The target is nucleoside 2-deoxyribosyltransferase from Pseudomonadota.

Target sequence: MKLYLAGPDVFRPDVRQWAEGVRALCRRQGHQALIPLDGMETTAAGIYNNNLKLIGEADAVLANLNPFRGSEPDSGTCVEIGYALALGKPVIGYADDLRPMRERLGASAQSRDAAGWRVENFGLALNLMLAVPVRLEQGGIEAALRVLGEPSRQSAPA

Starting binder: GLEKELKNITKEEFKKLLDIFEKEIKKSDDLEYLREFQKILLKAFARLLDKYGYDKELYKRLSYAVRSVVFKDGENKEIIEETKKVKKKAKKLQ

Here is the predicted structure of the unmutated complex.
């Protein structure tokens, strides 16, 4: 399968070593990694358009949904997920901490964060706009690769 | 000079320059220095394309390094033009 690798990993200080590693990992599983760094793009618009083109070419998206620059996933990754879902592409997200959001964020007894904003209480690990349509796997990209092609684990709302 | 050295550049010399550049990207805040180094590498790679054809792995390494400077520096007109030349030449050789 052609797999678009979404996530903040493009900002890693060791990005080349990371890219080589995940490309090899995907190949060992019979897949081709589509990494948004592969094109020589030097403008914001060029990067944006190339990423959307690669998502269109992908059979599935594997998304790193670990917190980035705060307690939420990378915003660019979230946009890419929305685009992929609109195209009918399966999306598998992975993160190290998939505890329910209230627990993960340390919400108050009134389900509020430290700034006083309400925290969702659906038992989901991430904002419902991600956690409902995206299959979530605890761990790294290897965890997402292991479930690729399996039937979705449907979380029925209570 | 530099232009004569670029004409005769080998893949091994280019790899060494790229190794140095990758380290400089991590430790330097001098954007003008990084731009100049970036231009040298883009021109050198264009010479490698002329002499040895398309090397997919070196293209990817250069792409990652160029992107890393773009993330620090933002858009730069000269770098945009130099990368267009390299991209166009590389496409013809793929």
């Amino acid at each position: 399968m052609k797999l678009y690798l979404a996530g903040p990993d493009v900002f890693r200080p060791d990005v080349r070593q990371w890219a080589e590693g995940v490309r090899a990992l995907c190949r060992r599983q019979g897949h081709q990694a589509l990494i948004p760094l592969d094109g020589m793009e030097t403008t914001a618009a060029g990067i944006y358009n190339n990423n959307l083109k690669l998502i269109g070419e992908a059979d599935a998206v594997l998304a790193n949904l670990n917190p980035f620059r705060g307690s939420e996933p990378d915003s660019g990754t979230c946009v890419e997920i929305g685009y992929a879902l609109a195209l009918g592409k399966p999306v598998i997200g992975y993160a190290d901490d998939l505890r329910p959001m209230r627990e993960r964020l340390g919400a108050s007894a009134q389900s509020r964060d430290a700034a006083g904003w309400r925290v969702e209480n659906f038992g989901l690990a991430l904002n419902l706009m991600l956690a409902v349509p995206v299959r979530l796997e605890q761990g790294g990209i290897e965890a997402a690769l292991r479930v690729l092609g399996e039937p979705s684990r449907q979380s029925a709302p209570a | 000079g530099l232009e004569k050295e670029l004409k005769n550049i080998t893949k091994e010399e280019f790899k060494k320059l790229l190794d140095i550049f990758e380290k400089e990207i991590k430790k330097s805040d001098d954007l003008e220095y990084l731009r100049e180094f970036q231009k040298i590498l883009l021109k050198a790679f264009a010479r490698l394309l002329d002499k040895y054809g398309y090397d997919k792995e070196l293209y990817k390494r250069l792409s990652y390094a160029v992107r890393s400077v773009v993330f620090k520096d933002g858009e730069n007109k000269e770098i945009i033009e130099e990368t267009k030349k390299v991209k166009k030449k590389a496409k013809k050789l793929q």

All structures here are computed, and each effect comes from comparing predicted interfaces, not from measurement.

## Round 1

Problem: What do the mutations R61E and S63L, in helix 4, do to the starting binder?

Solution: They make it a much poorer predicted binder, with no reliable pose. Binder R61 lay against target R16 despite their like charges, while S63 hydrogen-bonded to the backbone of target L37 and G39. Leucine cannot make those bonds, a plausible cost, though either mutation could be responsible.

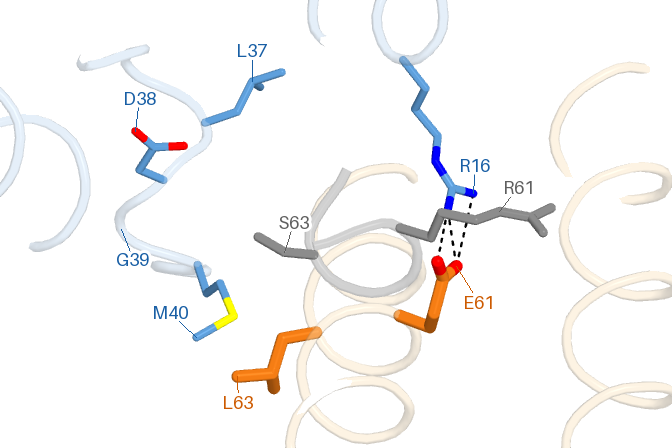
R61E and S63L near target R16, L37 and G39, with old side chains gray, new ones orange and target residues blue. The close-ups each come from a single predicted structure, whose polar contacts are dashed; the text follows the consensus of the predictions, so the two can differ.

## Round 2

Problem: How does the starting binder fare with L42Y in helix 3 and E75R in a loop?

Solution: It is a far poorer predicted binder and cannot be placed confidently. Binder L42 only grazed target M40, but E75 rested on target T43 and hydrogen-bonded to the A44 backbone. Arginine probably cannot replace glutamate as an acceptor there.

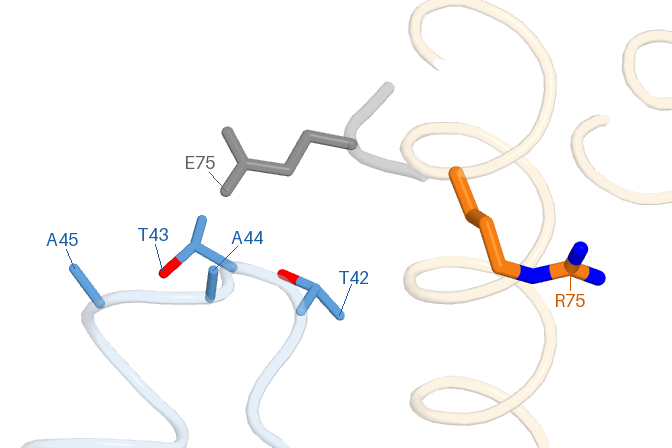
E75R near target T43 and A44, with the variant overlaid on the earlier pose.

## Round 3

Problem: What about E75S alone?

Solution: Again the predicted binder is much poorer, without a dependable pose. This isolates binder E75 as important. Serine is polar but probably too short to reach the backbone of target A44.

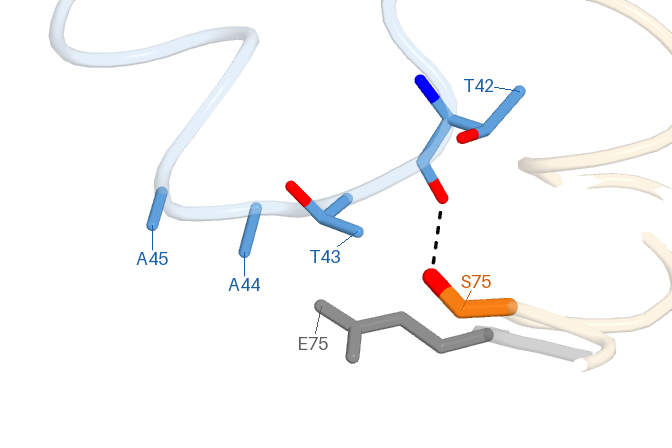
E75S beside target T43 and A44.

## Round 4

Problem: What follows from E22D in helix 2 with Y64F in helix 4?

Solution: A poorer predicted binder results. Binder D22 keeps the salt bridge to target R16. F64 still lies against target R16, A19 and L37, but loses tyrosine's hydrogen bonds to R23 and D38. The missing hydroxyl is the likelier cause, although binder S63 and T83 also lose hydrogen bonds.

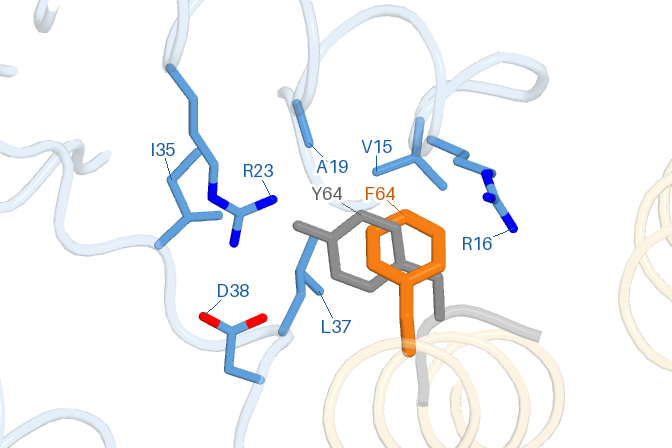
Y64F among target R16, A19, R23, L37 and D38.

## Round 5

Problem: How do Y64S and E75Q fare together?

Solution: They give a much poorer predicted binder whose placement is uncertain. Serine lacks the ring that covered target A19 and L37, and glutamine removes the charge beside target A44. Either could matter.

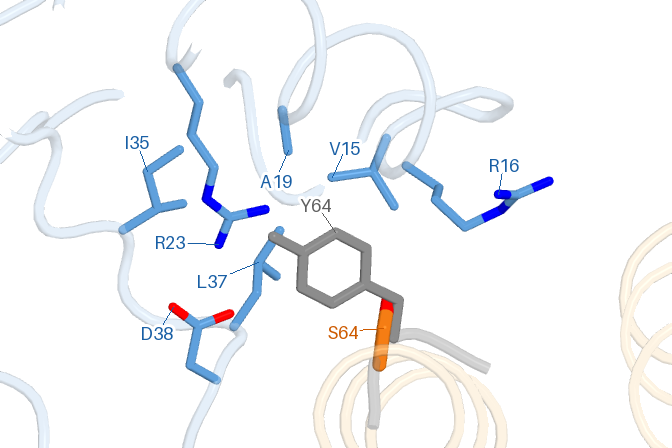
Y64S near target R16, A19 and L37.

## Round 6

Problem: What is the effect of V66T and F71W, both in helix 4?

Solution: The variant is a better predicted binder and becomes the running best. Binder V66 scarcely reached target T42, whereas T66 sits against M40. Binder W71 keeps phenylalanine's contact with target F11, adds I47 and hydrogen-bonds to the V10 backbone. A larger ring with an NH donor seems to suit this hydrophobic patch, though the pair shares the credit.

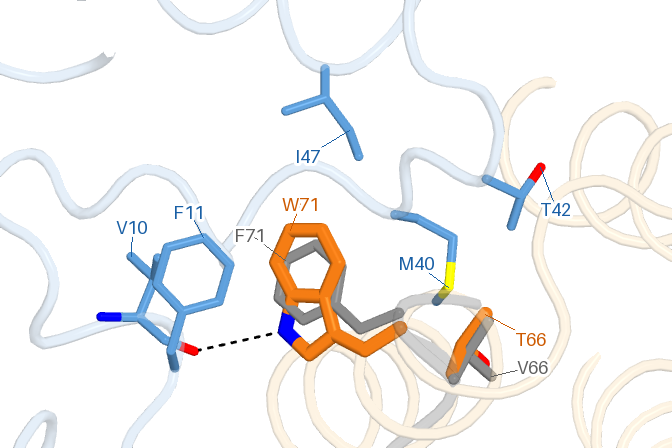
F71W and V66T with target V10, F11, M40, T42 and I47.

## Round 7

Problem: What does Y59F, in helix 4, do to the running best?

Solution: It yields a better predicted binder and is carried forward. Both rings rest on target M40, and tyrosine's hydroxyl had no hydrogen bond to the target, so a nonpolar ring may suit methionine better. Elsewhere, binder K87 gains a hydrogen bond to the target G39 backbone while some contacts lapse, leaving the cause unclear.

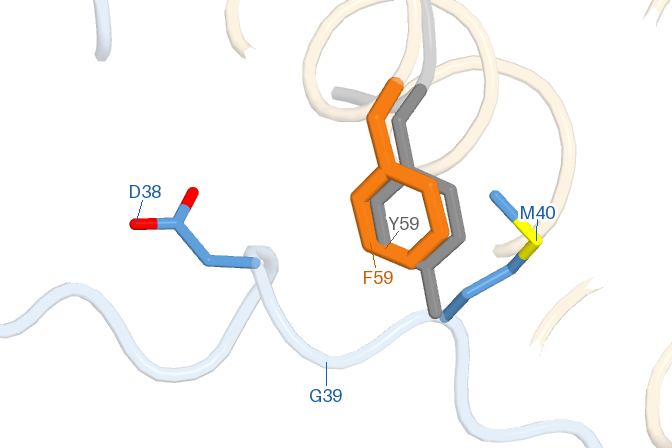
Y59F beside target G39 and M40.

## Round 8

Problem: What happens with Y64D and the reversion T66V?

Solution: The variant is a far poorer predicted binder, with no trustworthy pose. Aspartate removes the binder's Y64 ring and puts negative charge near target D38. Since valine 66 was tolerated in the starting binder, Y64D is the stronger suspect.

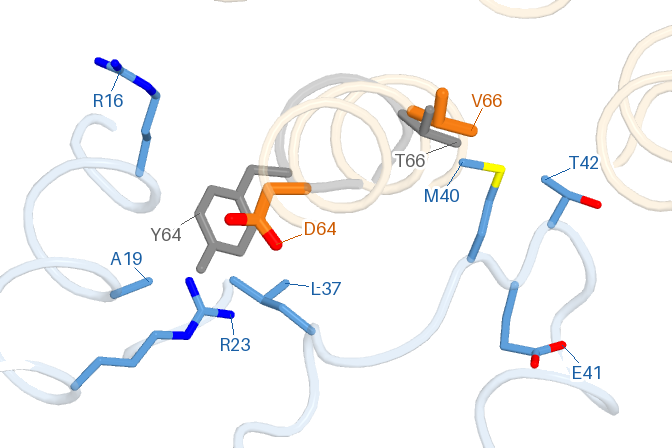
Y64D and T66V with target R16, R23, L37 and M40.

## Round 9

Problem: How does the running best respond to K60R in helix 4 and T83S in helix 5?

Solution: It becomes a better predicted binder, and both mutations stay. Binder R60, like lysine, lies against target R23 despite their shared charge. Binder S83 gives up threonine's contact with target M40 but hydrogen-bonds to T42, which binder I79 now touches again. Arginine stacking or a better fit around target T42 could explain the gain.

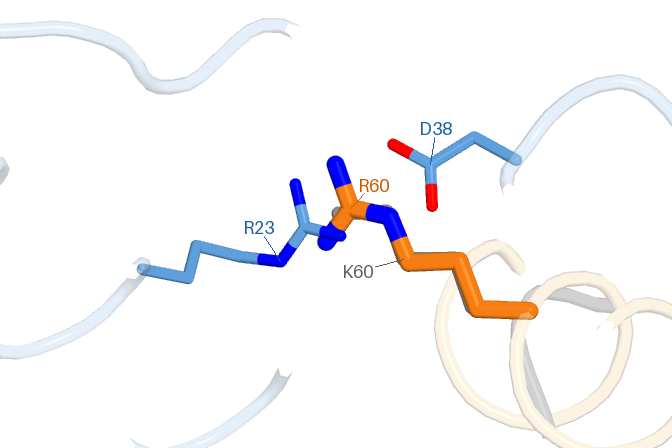
K60R beside target R23 and D38.

## Round 10

Problem: What comes of E22K with R67W in helix 4?

Solution: The pair makes a much poorer predicted binder. Binder K22 replaces a salt bridge to target R16 with a like-charge approach. W67 still contacts target L37 and I47 but loses arginine's hydrogen bonds to the P36 and E41 backbone. Binder W71 also loses its bond to target V10, perhaps through crowding.

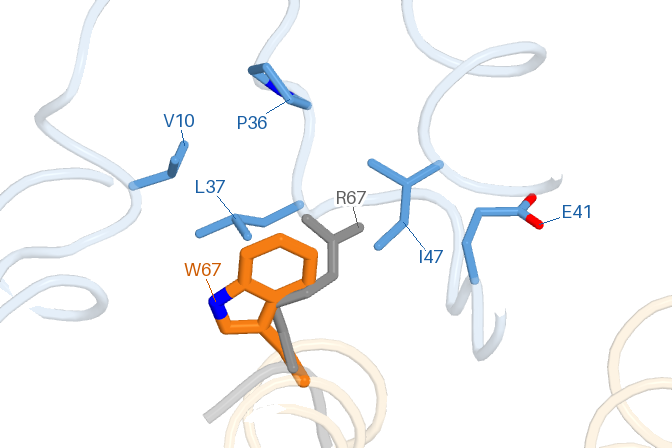
R67W among target V10, P36, L37, E41 and I47.

## Round 11

Problem: What does S63Y do alone?

Solution: The outcome is a far poorer predicted binder. Tyrosine spreads across target L37 to M40 but loses serine's hydrogen bond to the M40 backbone. Binder Y64, R67 and W71 each lose a hydrogen bond too, suggesting that the bulk pushes helix 4 out of position.

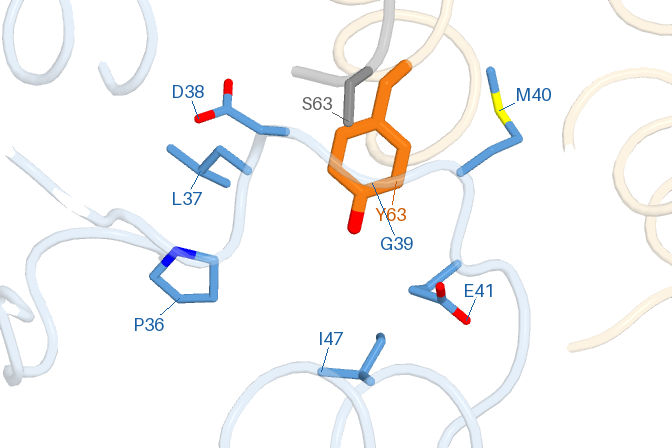
S63Y against target L37, D38, G39 and M40.

## Round 12

Problem: How do R60T and W71M fare?

Solution: Together they produce a much poorer predicted binder. Binder T60 hardly reaches target R23. M71 keeps target F11 but loses I47 and the bond to V10. Both mutations shrink the contact, so this round cannot divide the cost.

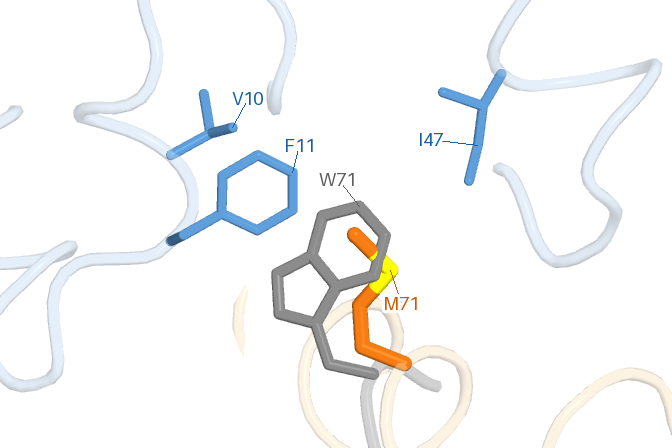
W71M with target V10, F11 and I47.

## Round 13

Problem: What is the result of V70T in helix 4 and I80Q in helix 5?

Solution: This is a poorer predicted binder. Binder residues 70 and 80 still touch target T42 and T43, respectively, while S83 packs less against T42. Both mutations add polarity without new hydrogen bonds, so these threonines may prefer nonpolar partners.

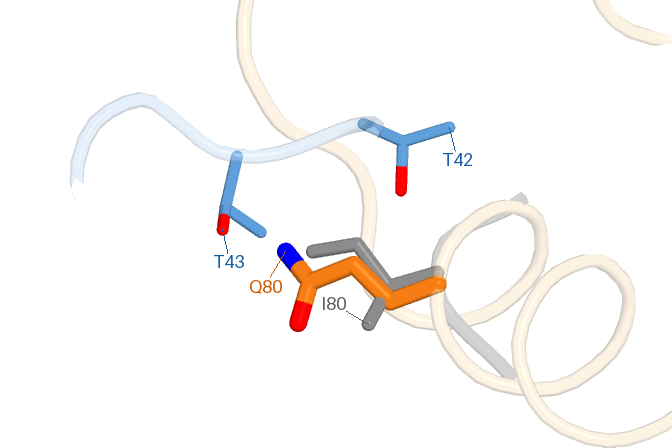
I80Q beside target T42 and T43.

## Round 14

Problem: What do L42H and Y64E do?

Solution: They leave a far poorer predicted binder with no convincing pose. Binder L42 was marginal to the interface, though it may support the fold. Glutamate 64 might seem suited to target R16 and R23, but it gives up the ring and could repel D38.

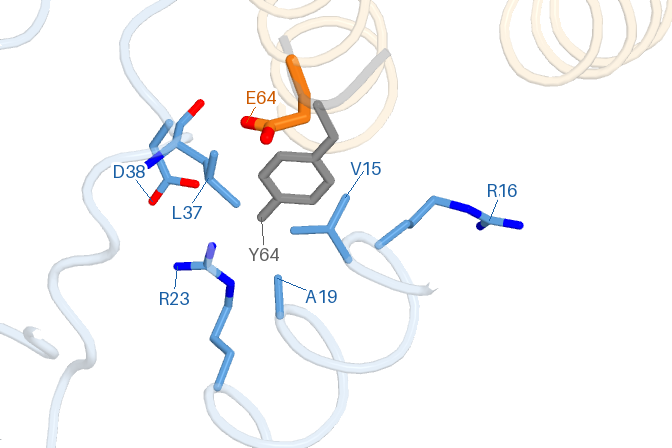
Y64E near target R16, R23 and D38, with the variant overlaid on the earlier pose.

## Round 15

Problem: How does W71M fare when paired with K87R in helix 5?

Solution: The predicted binder is poorer. Binder R87 keeps lysine's salt bridge to target E41 and adds a hydrogen bond to the M40 backbone. M71 again loses target V10 and I47, which probably outweighs that addition.

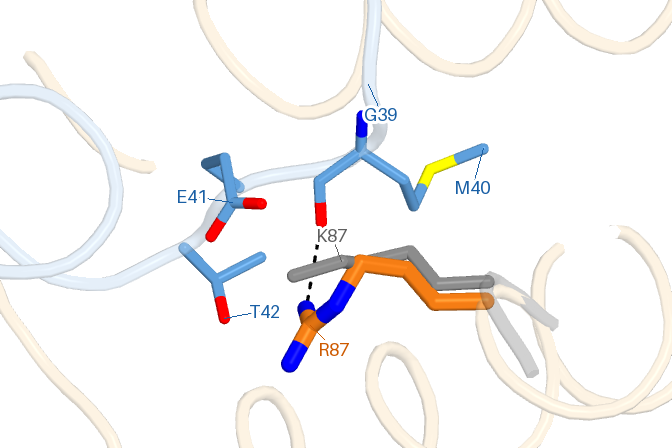
K87R beside target M40 and E41.

## Round 16

Problem: What follows from E22Q and F59L?

Solution: A much poorer predicted binder emerges. Binder Q22 hydrogen-bonds to target R16 but cannot form the salt bridge. L59 only brushes target M40, where phenylalanine covered G39 and M40, and binder S63 loses its hold on M40. Both charge and ring may matter.

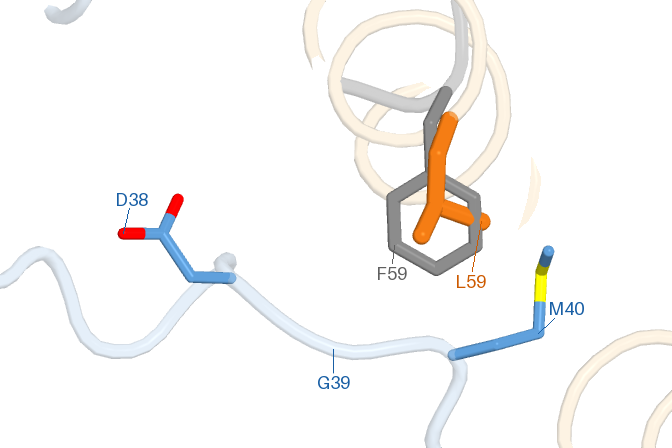
F59L beside target G39 and M40.

## Round 17

Problem: What is the effect of R61H and L62N in helix 4?

Solution: They make a far poorer predicted binder. Binder H61 largely withdraws from target R16, and N62 sets a polar amide against target M40 in place of leucine. Binder D19 gains a salt bridge to target R16, but binder Y64 and S83 lose hydrogen bonds. The lost packing may be what costs most.

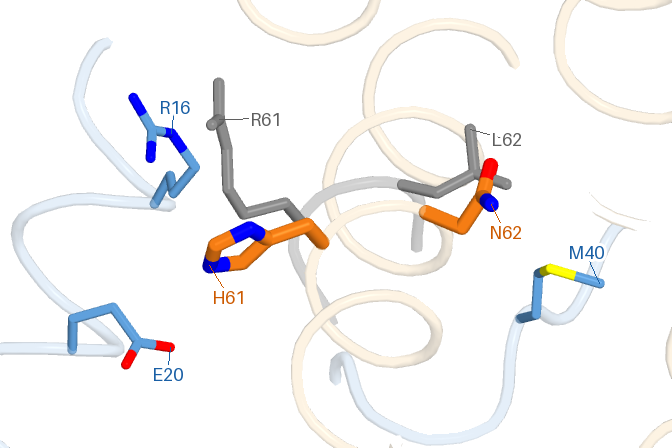
R61H and L62N with target R16 and M40.

## Round 18

Problem: What does R60T do alone?

Solution: It gives a poorer predicted binder. Threonine barely reaches target R23, so a long side chain appears worth the like charge. The drop is smaller than in round 12, implying that W71M added to that loss.

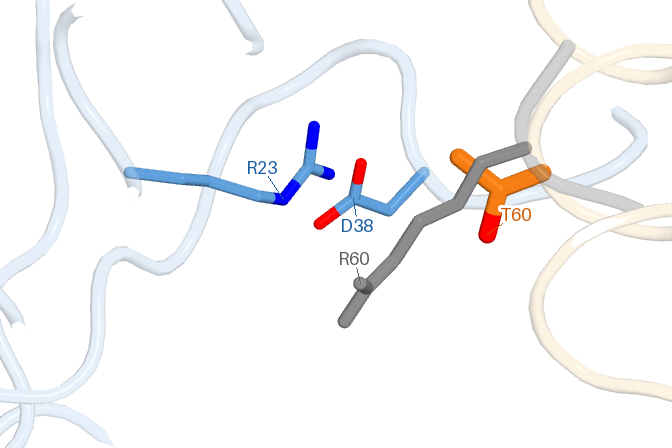
R60T near target R23 and D38.

## What this target wants

The overall best comes from round 9. Carrying Y59F, K60R, T66 in place of valine, F71W and T83S, it is a far better predicted binder than the start, with a confidently modelled interface.

Final binder: GLEKELKNITKEEFKKLLDIFEKEIKKSDDLEYLREFQKILLKAFARLLDKYGYDKELFRRLSYATRSVVWKDGENKEIIEESKKVKKKAKKLQ

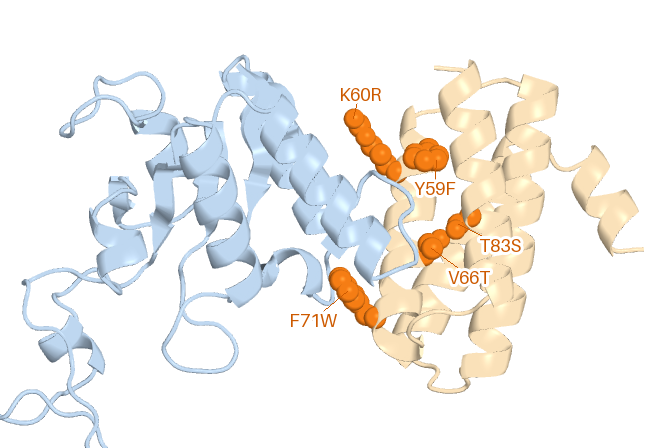
The final complex, with the target pale blue, the binder pale orange and side chains that differ from the start as orange spheres.

The predictions favor an interface carried by binder helix 4. Around target M40, they favor phenylalanine at binder position 59, leucine at 62 and a small serine at 63. Binder Y64 and W71 each combine a ring with hydrogen bonding, the first to target R23 and D38, the second to the V10 backbone. Binder R67 and E75 reach other target backbone groups.

At the edges, the predictions favor an acid at binder position 22 facing target R16, long arginines at 60 and 61, and nonpolar V70 and I80 against target T42 and T43. Binder T66, S83 and the K87 salt bridge to target E41 complete the site.

The clearest things to avoid, from single mutations, are bulk at binder position 63 and short side chains at 60 and 75. Paired mutations also argue, less directly, against replacing Y64 or W71, removing the charge at 22, or swapping nonpolar contacts for polar groups that find no partner.